The binder covers a surface of the target that runs from a few strands and their loops across several neighbouring helices, mixing exposed backbone, nonpolar patches and charged side chains. The target is an AraC/XylS-type helix-turn-helix domain protein from Verrucomicrobiae, and the binder is a 92-residue minibinder. All structures and binding effects here are model predictions, and experiments might show otherwise.

Target sequence: MGRKATDPIGKELFMIVLRNGIAFFDSSKRVQYPQNLVELSFKCSYKVSEVSRELGISSRQLERMFHAALGLTPKAWMREQRMVRARQLIREGCSLKSIALLLGFKRYSHFNTEIQAYYGMSPTRLVSSEKSLCFDSERQFA

Starting binder sequence: MNEAEREIFERMKSELKRDARAYREESGPEDEDEGVLVFSDSDIDDGSESNRLLQKLMSSATRFSNFYRRYGPGDPDEFERKVQEIMEEARQ

Backbone model:
């Protein structure tokens, strides 16, 4: 149902929804599922312009919503998601070179730099840390 | 999670409880939310105390979620249960 004229009460609203701490993007008029922003960011290689395009809103509007709802810029939020995803992929057993590619890094050295800045350790050390945690179940519960 | 990370985790959990309690005290005791927080673009310029507290709560919930997800509890139910526990404790 395409609509050109909308009465003022029927204006489309956009929402940021947190469900158990996970961010979704939703609309008052679209019958589609809310879009998982974590997964969309991954799909869009963590580029704000691509995410806003997929959501059908301007980058300026996305900036305003993120700032008002989360106190973060979309860029800062996506950097966080990218680094969280990196650790998750390490835990899943993906190679570091594959992870850098999957996360949209053009050079492995840039991936190295980002991991070091965020986690305070090299990617190789981070891999070792994850293997130790997975093997040592007692420390999980102590 | 090592000892330093556990300390940060407890700090983030305390911040989430504080913000959840403050928001609920302002918005009222009856709350039919199921662990869902919603911020609409129509509320961006609403200067009300409830919207200010909602922003604080959504921000602390986001920080907690990002931190906890770094460890990736191998059990998605554990992550969801943890968030629900914190939100329930804030209800008092």
């Amino acid at each position: 149902m395409g609509r050109k004229a909308t009465d003022p009460i029927g204006k489309e609203l956009f929402m940021i929804v947190l469900r158990n701490g996970i961010a979704f993007f939703d609309s008052s008029k679209r019958v589609q599922y809310p879009q998982n922003l974590v997964e969309l960011s991954f799909k869009c290689s963590y580029k704000v312009s691509e995410v806003s395009r997929e959501l059908g809103i301007s980058s300026r509007q996305l900036e305003r919503m993120f700032h008002a709802a989360l106190g973060l810029t979309p860029k800062a939020w996506m950097r966080e998601q990218r680094m969280v995803r990196a650790r998750q992929l390490i835990r899943e057993g993906c190679s570091l070179k594959s992870i850098a590619l999957l996360l949209g890094f053009k050079r492995y050295s840039h991936f190295n730099t980002e991991i070091q800045a965020y986690y305070g350790m090299s990617p190789t050390r981070l891999v070792s840390s994850e293997k130790s945690l997975c093997f040592d179940s007692e420390r999980q519960f102590a | 999670m090592n000892e330093a990370e556990r300390e940060i985790f407890e700090r983030m959990k305390s911040e989430l409880k504080r913000d959840a309690r403050a928001y609920r005290e302002e918005s009222g005791p009856e709350d039919e939310d199921e662990g869902v927080l919603v911020f609409s673009d129509s509320d961006i310029d609403d200067g009300s105390e409830s919207n200010r507290l909602l922003q604080k709560l959504m921000s602390s919930a986001t920080r907690f979620s990002n931190f906890y997800r770094r460890y990736g509890p191998g059990d998605p139910d554990e992550f969801e249960r943890k968030v629900q526990e914190i939100m329930e404790e804030a209800r008092q």

The binder's strand and flanking loops hydrogen-bond to the target's backbone from Phe14 to Asn20. Its second helix stretches from target Ala69 toward Tyr118, and its third rests by target Asn20 and Ile22. Each candidate carries replacements in the baseline, the best design so far, initially this one.

## Candidate 1: E80Q

E80Q leaves the binder an equally good binder, by prediction. In the third helix, Glu80 rests against target Asn20, whereas Gln80 only grazes Arg19, Asn20 and Ile22. The negative charge seems dispensable, and the baseline stays.

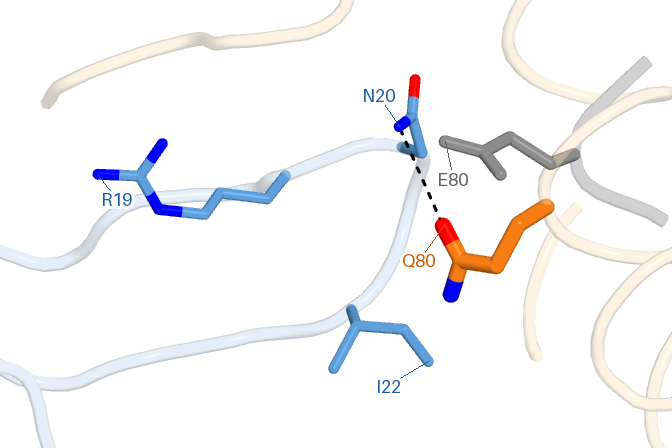
E80Q beside target Arg19, Asn20 and Ile22, with the old side chain gray, the new one orange and target residues blue. Dashes in these pictures mark polar contacts in a single prediction; the text counts only contacts that most of the models share.

## Candidate 2: L37F+D41Y

Variant L37F+D41Y shows a predicted loss in affinity. Strand position 37 keeps its backbone bond to target Leu18. In the following loop, Tyr41 gives up aspartate's hydrogen bond to target Gln61 and side-chain contacts with Phe14, turning toward Arg64 and Ala68. Either larger ring could be responsible, and neither is kept.

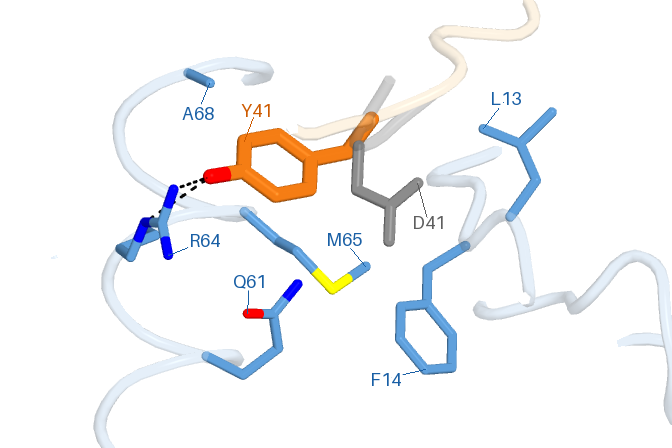
D41Y with target Phe14, Gln61, Arg64, Met65 and Ala68.

## Candidate 3: S65L

Compared with the baseline, the binder carrying S65L shows a large loss of predicted affinity. Ser65, in the second helix, sits against target Gly21 and hydrogen-bonds to its backbone. Leucine lacks the hydroxyl and probably crowds this loop, though the model finds no reliable placement for the variant. Serine stays.

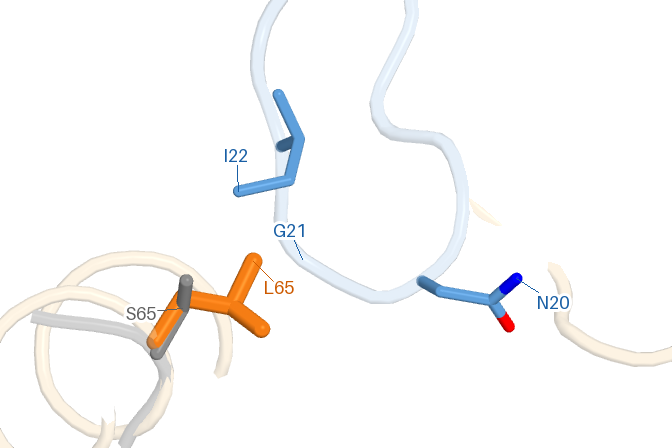
S65L laid onto the earlier pose, near target Asn20, Gly21 and Ile22.

## Candidate 4: S59K

S59K makes the binder a stronger one in the model. Ser59, in the second helix, hydrogen-bonds to the backbone of target Leu70; lysine instead lies across Ala68, Leu70 and Gly71. Its long hydrocarbon stem plausibly covers this nonpolar helix end better, even though binder Met58 loses contact with target Leu70. This becomes the baseline.

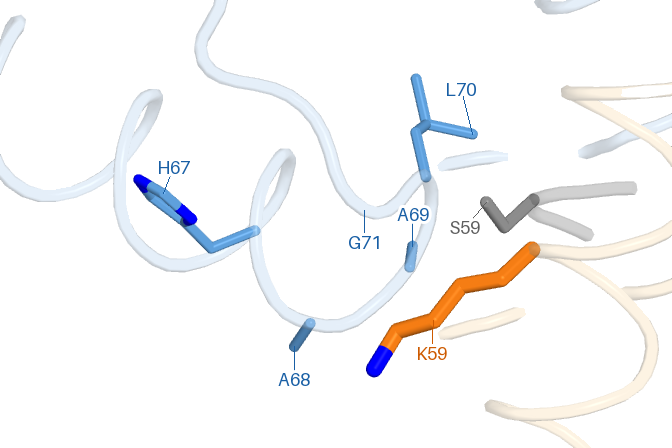
S59K beside target Ala68, Leu70 and Gly71.

## Candidate 5: L37H+D41E

For variant L37H+D41E, the prediction is a large loss in affinity. Binder Leu37 and Asp41 bond to the backbone of target Leu18 and Phe14, so both replacements fall along the strand pairing. No dependable complex emerges, and this candidate alone cannot separate their effects. Both are dropped.

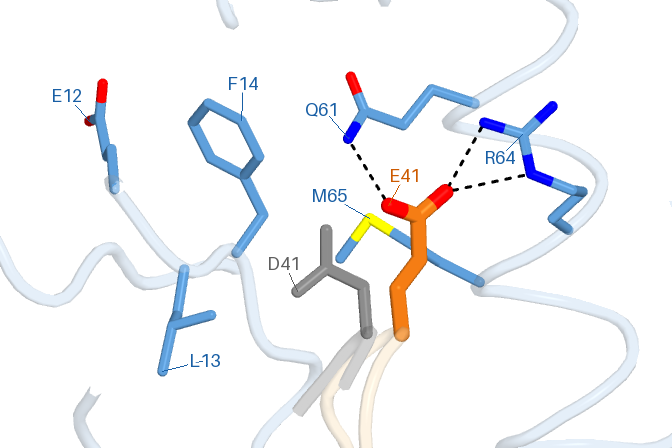
D41E near target Phe14, Gln61, Arg64 and Met65.

## Candidate 6: R69H+F79Q

Against the baseline, R69H+F79Q shows a steep fall in predicted affinity and is set aside. Binder Arg69, in the second helix, hydrogen-bonds to target Gln81 and leans on Val84, while binder Phe79 covers target Gly21 and Ile22. Histidine has less reach and glutamine is polar, so both patches may suffer, but the variant's placement is too uncertain to tell.

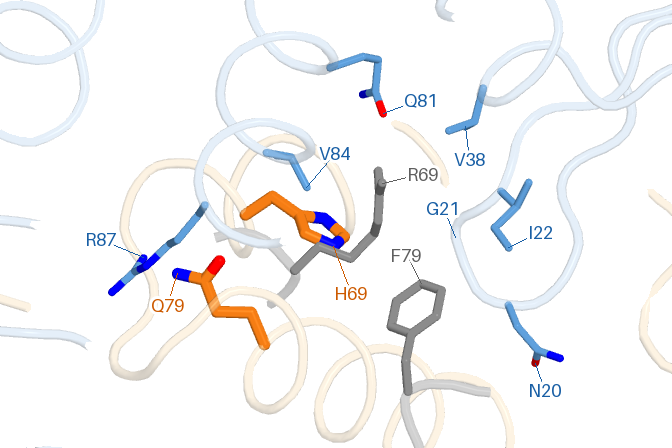
R69H+F79Q with target Gly21, Ile22, Gln81 and Val84.

## Candidate 7: D46K+P73Q

D46K+P73Q yields a weaker binder by prediction and is not kept. Loop position 46 makes no lasting target contact with either side chain. In another loop, Pro73 grazes target Arg91, and Gln73 grazes Arg87 too. Binder Lys59 loses target Ala68, but the contacts offer no clear explanation.

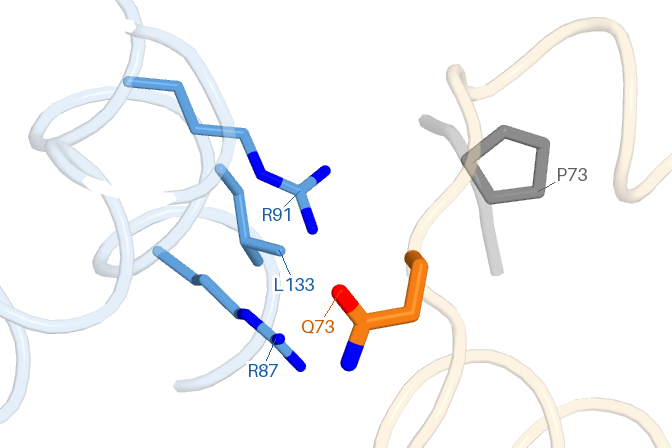
P73Q near target Arg87 and Arg91.

## Candidate 8: V38P

Variant V38P shows a large computed loss in affinity. Val38 sits in the binder's strand against target Met15 and Val17. Proline lacks a backbone NH and suits strands poorly, so it probably distorts the pairing, although no trustworthy complex is available to inspect. Valine stays.

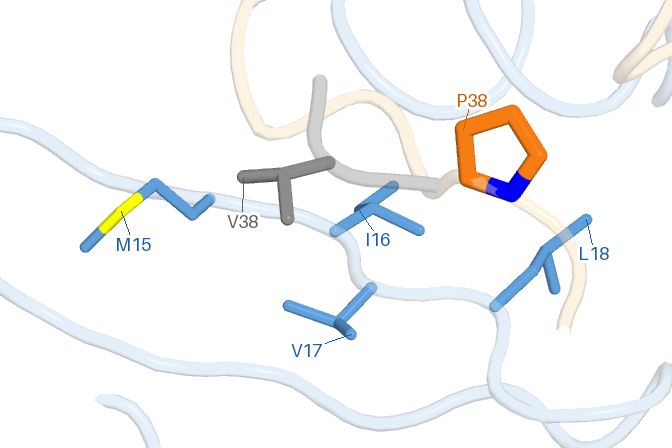
V38P laid onto the earlier pose, beside target Met15, Ile16, Val17 and Leu18.

## Candidate 9: I44D+L54A

Relative to the baseline, the binder with I44D+L54A loses predicted affinity. Loop residue Ile44 nestles against target Arg64 and Met65, whereas aspartate holds no contact, and binder Asp45 loses its salt bridge to Arg64. Lost nonpolar cover is a plausible cause, though L54A, which makes no stable target contact, could unsettle the second helix. Neither is kept.

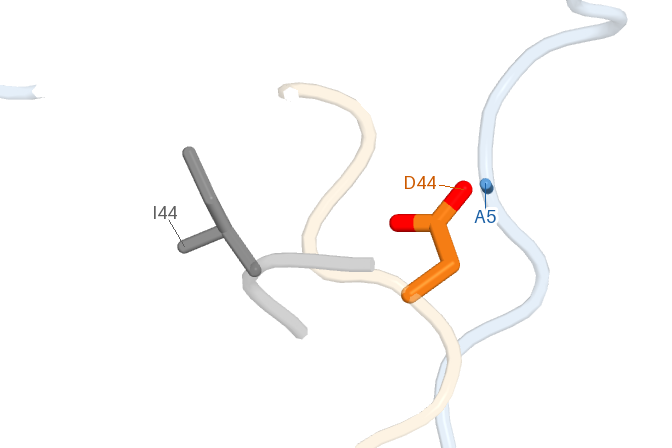
I44D, with the old binder laid onto the new pose and target Ala5 drawn.

## Candidate 10: D41E+E80I

D41E+E80I leaves the binder about as good in the model, and the baseline stands. Glu41 keeps the backbone pairing with target Phe14, still touches Met65 and hydrogen-bonds to Gln61. Ile80 meets target Asn20 and Ile22 as glutamate does. Since Glu41 is tolerated here, L37H becomes the likelier cause of candidate 5's loss.

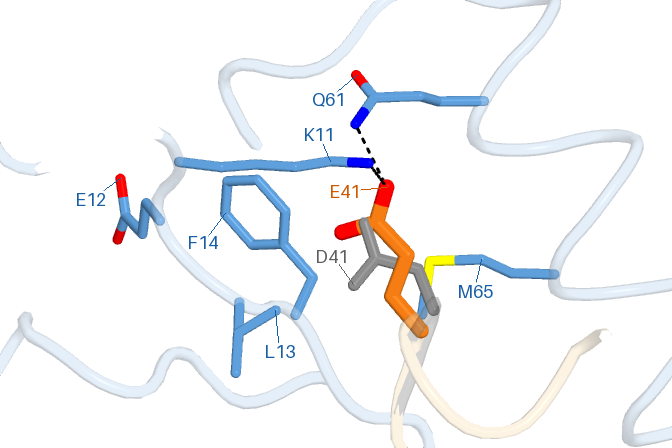
D41E with target Phe14, Gln61 and Met65.

## Candidate 11: D41M+N66G

Variant D41M+N66G shows essentially no change in predicted affinity and is not adopted. Met41 preserves the backbone bond to target Phe14 and lies against Phe14, Gln61 and Met65. In the second helix, Gly66 forfeits asparagine's hydrogen bond to target Gln81. Neither that bond nor the charge at 41 appears essential.

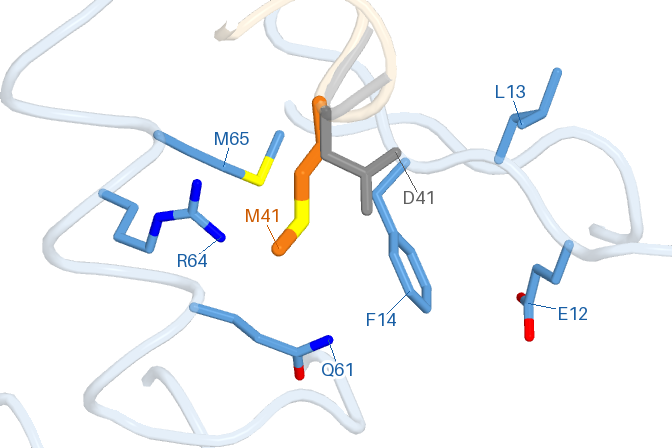
D41M among target Phe14, Gln61, Arg64 and Met65.

## Candidate 12: D43E+R69G

Compared with the baseline, D43E+R69G shows a large loss of computed affinity and is dropped. Loop position 43 has no persistent target contact before or after. Gly69 bonds to target Arg87 through its backbone but loses arginine's hold on Gln81 and Val84, and binder Asp41 also loosens. Together with candidate 6, this suggests Arg69 matters, though neither isolates it.

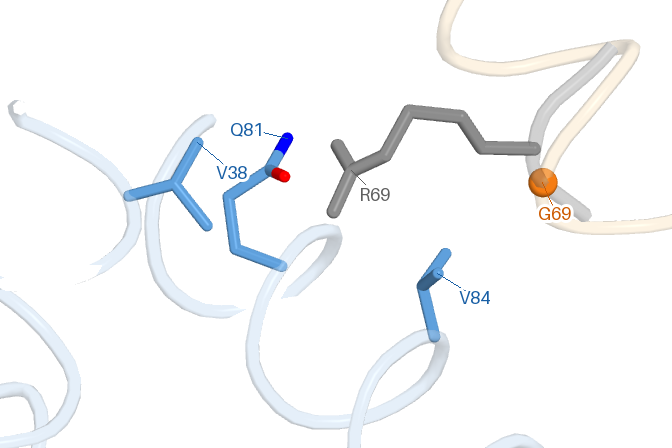
R69G near target Val38, Gln81 and Val84.

## Candidate 13: S40D+Q84R

S40D+Q84R gives an equally good binder by prediction. On the strand, Asp40 settles against target Leu13 and Met15, which serine only brushes. In the third helix, Arg84 skims target Asn20 just as glutamine does. The closer contact brings no evident benefit, so the baseline stays.

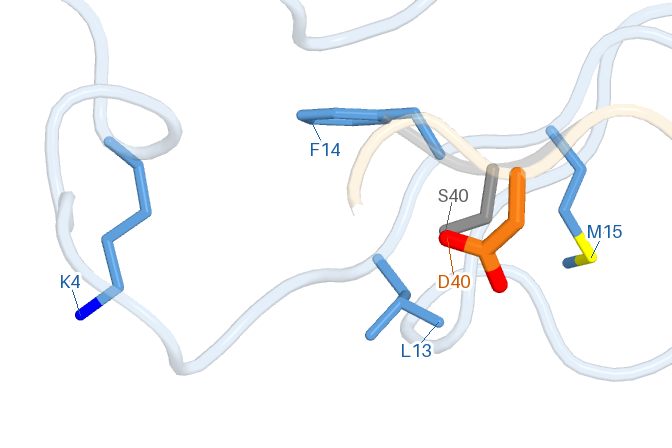
S40D beside target Leu13, Phe14 and Met15.

## Candidate 14: P73D+G74P

Variant P73D+G74P shows a predicted gain in affinity. Both original loop residues only brush target Arg91. Now Asp73 forms a salt bridge with it, while Pro74 fits against target Arg87, Gln88 and Arg91 and bonds to Gln88 through its backbone. Charge pairing and a stiffer loop may both help, and the pair enters the baseline.

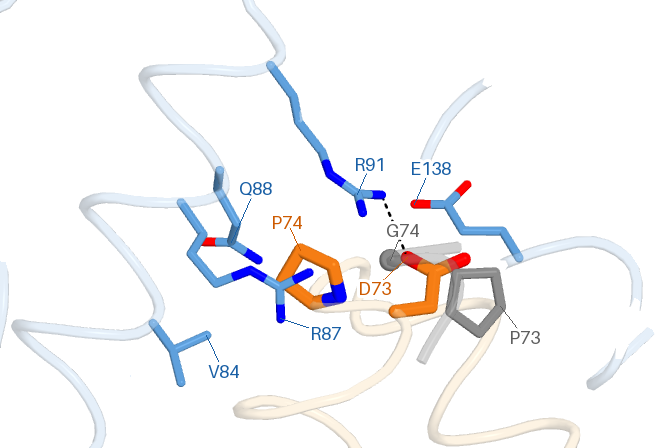
P73D+G74P with target Arg87, Gln88 and Arg91.

## Candidate 15: Q55E+R81K

Against the baseline, the binder carrying Q55E+R81K shows a sharp drop in predicted affinity. Gln55, in the second helix, touches target Ala68, while Arg81, in the third, has no regular target contact. A negative charge may be unwelcome at that target helix end, but with no credible placement the cause remains open. Both are discarded.

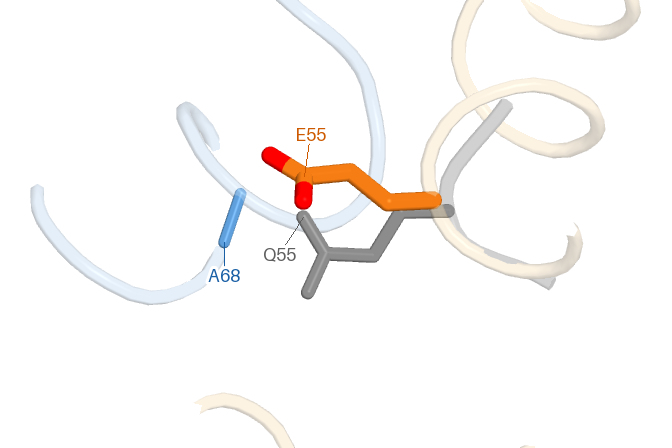
Q55E laid onto the earlier pose, next to target Ala68.

## Candidate 16: V36R+Q84M

V36R+Q84M leaves the binder about equally strong in the model. On the strand, Arg36 lies against target Arg19 as valine does, despite their like charges, and Met84 draws closer than glutamine to target Asn20. Both positions seem permissive, and the baseline is unchanged.

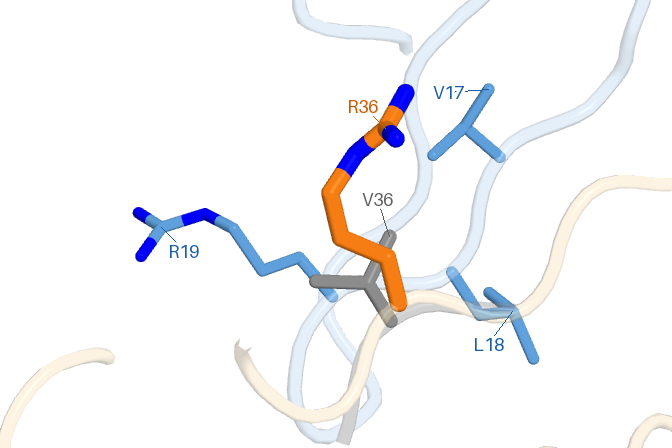
V36R beside target Val17, Leu18 and Arg19.

## Candidate 17: G35D+R70E

For variant G35D+R70E, the model predicts a large loss in affinity. Loop residue Asp35 keeps glycine's backbone bond to target Asn20. Binder Arg70, in the second helix, rests on target Tyr118 and hydrogen-bonds to its backbone; glutamate shifts toward Val84 and Arg87 and bonds to the tyrosine's side chain instead. Charge reversal may be costly, though losing glycine's flexibility could contribute. Neither is kept.

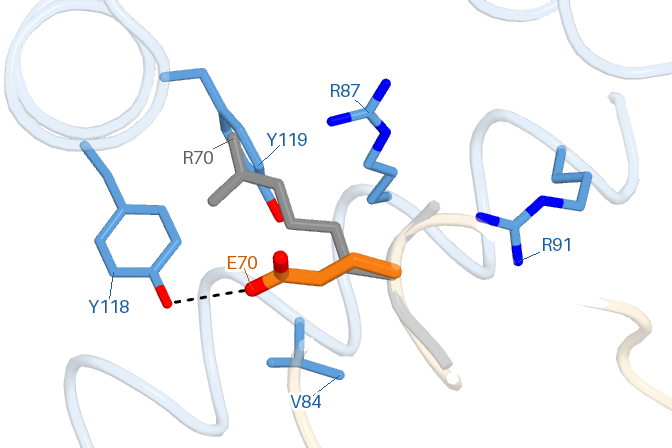
R70E near target Val84, Arg87, Arg91 and Tyr118, with the old binder laid onto the new pose.

## Candidate 18: A61Q+R70K

Compared with the baseline, A61Q+R70K shows a gain in predicted affinity. In the second helix, Ala61 only grazes target Leu18, whereas glutamine reaches the backbone of target Gly21 with a hydrogen bond. Lys70 retains arginine's positive charge and its bonds to target Arg87 and Tyr118, and adds contact with Tyr119. Either replacement could supply the gain, and both are carried forward.

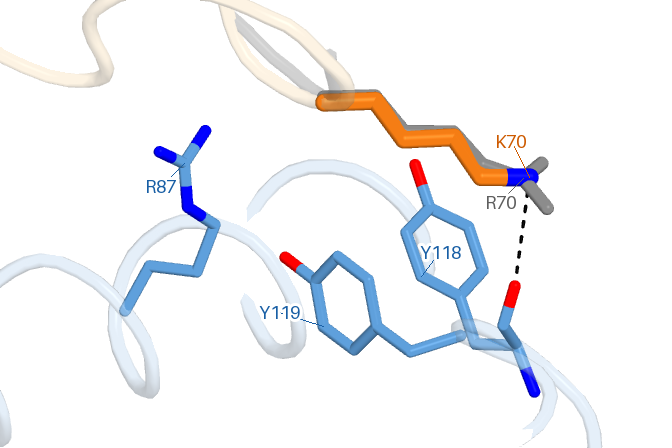
R70K with target Arg87, Tyr118 and Tyr119.

## What this target wants

The best design combines S59K+A61Q+R70K+P73D+G74P and is predicted to bind far better than the start, with a confidently modelled interface.

Final binder sequence: MNEAEREIFERMKSELKRDARAYREESGPEDEDEGVLVFSDSDIDDGSESNRLLQKLMKSQTRFSNFYRKYGDPDPDEFERKVQEIMEEARQ

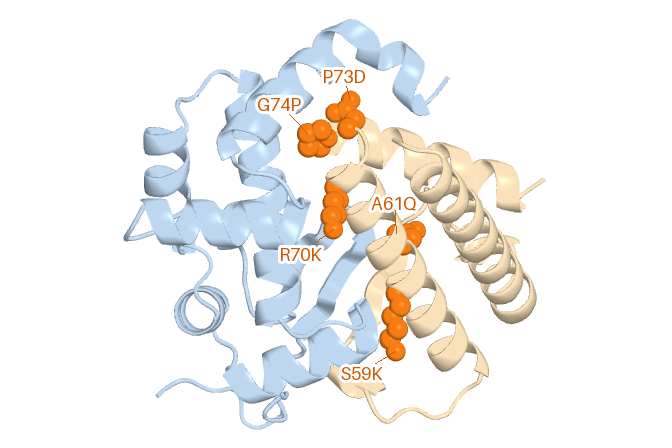
The final complex, with the target pale blue, the binder pale orange and side chains that differ from the start as orange spheres.

The predictions favor an intact binder strand paired with the target's Phe14 to Asn20 stretch, with nonpolar Leu37, Val38 and Phe39. Nearby, they favor nonpolar Ile44 against target Arg64 and Met65, and Phe79 over target Gly21 and Ile22.

Along the binder's second helix, they favor a long side chain such as lysine at 59, a hydrogen-bonding one at 61, small polar serine at 65, arginine at 69 and a positive residue at 70. The next loop does well with aspartate at 73 and proline at 74, facing the target's arginines. Binder positions 36, 40, 66, 80 and 84 appear tolerant, and 41 accepts glutamate or methionine.

The clearest replacements to avoid are proline at 38 and leucine at 65. With less certainty, because each comes paired with another replacement, the predictions also disfavor rings at 37 or 41, acids at 44, 55 or 70, shorter side chains at 69 and glutamine at 79.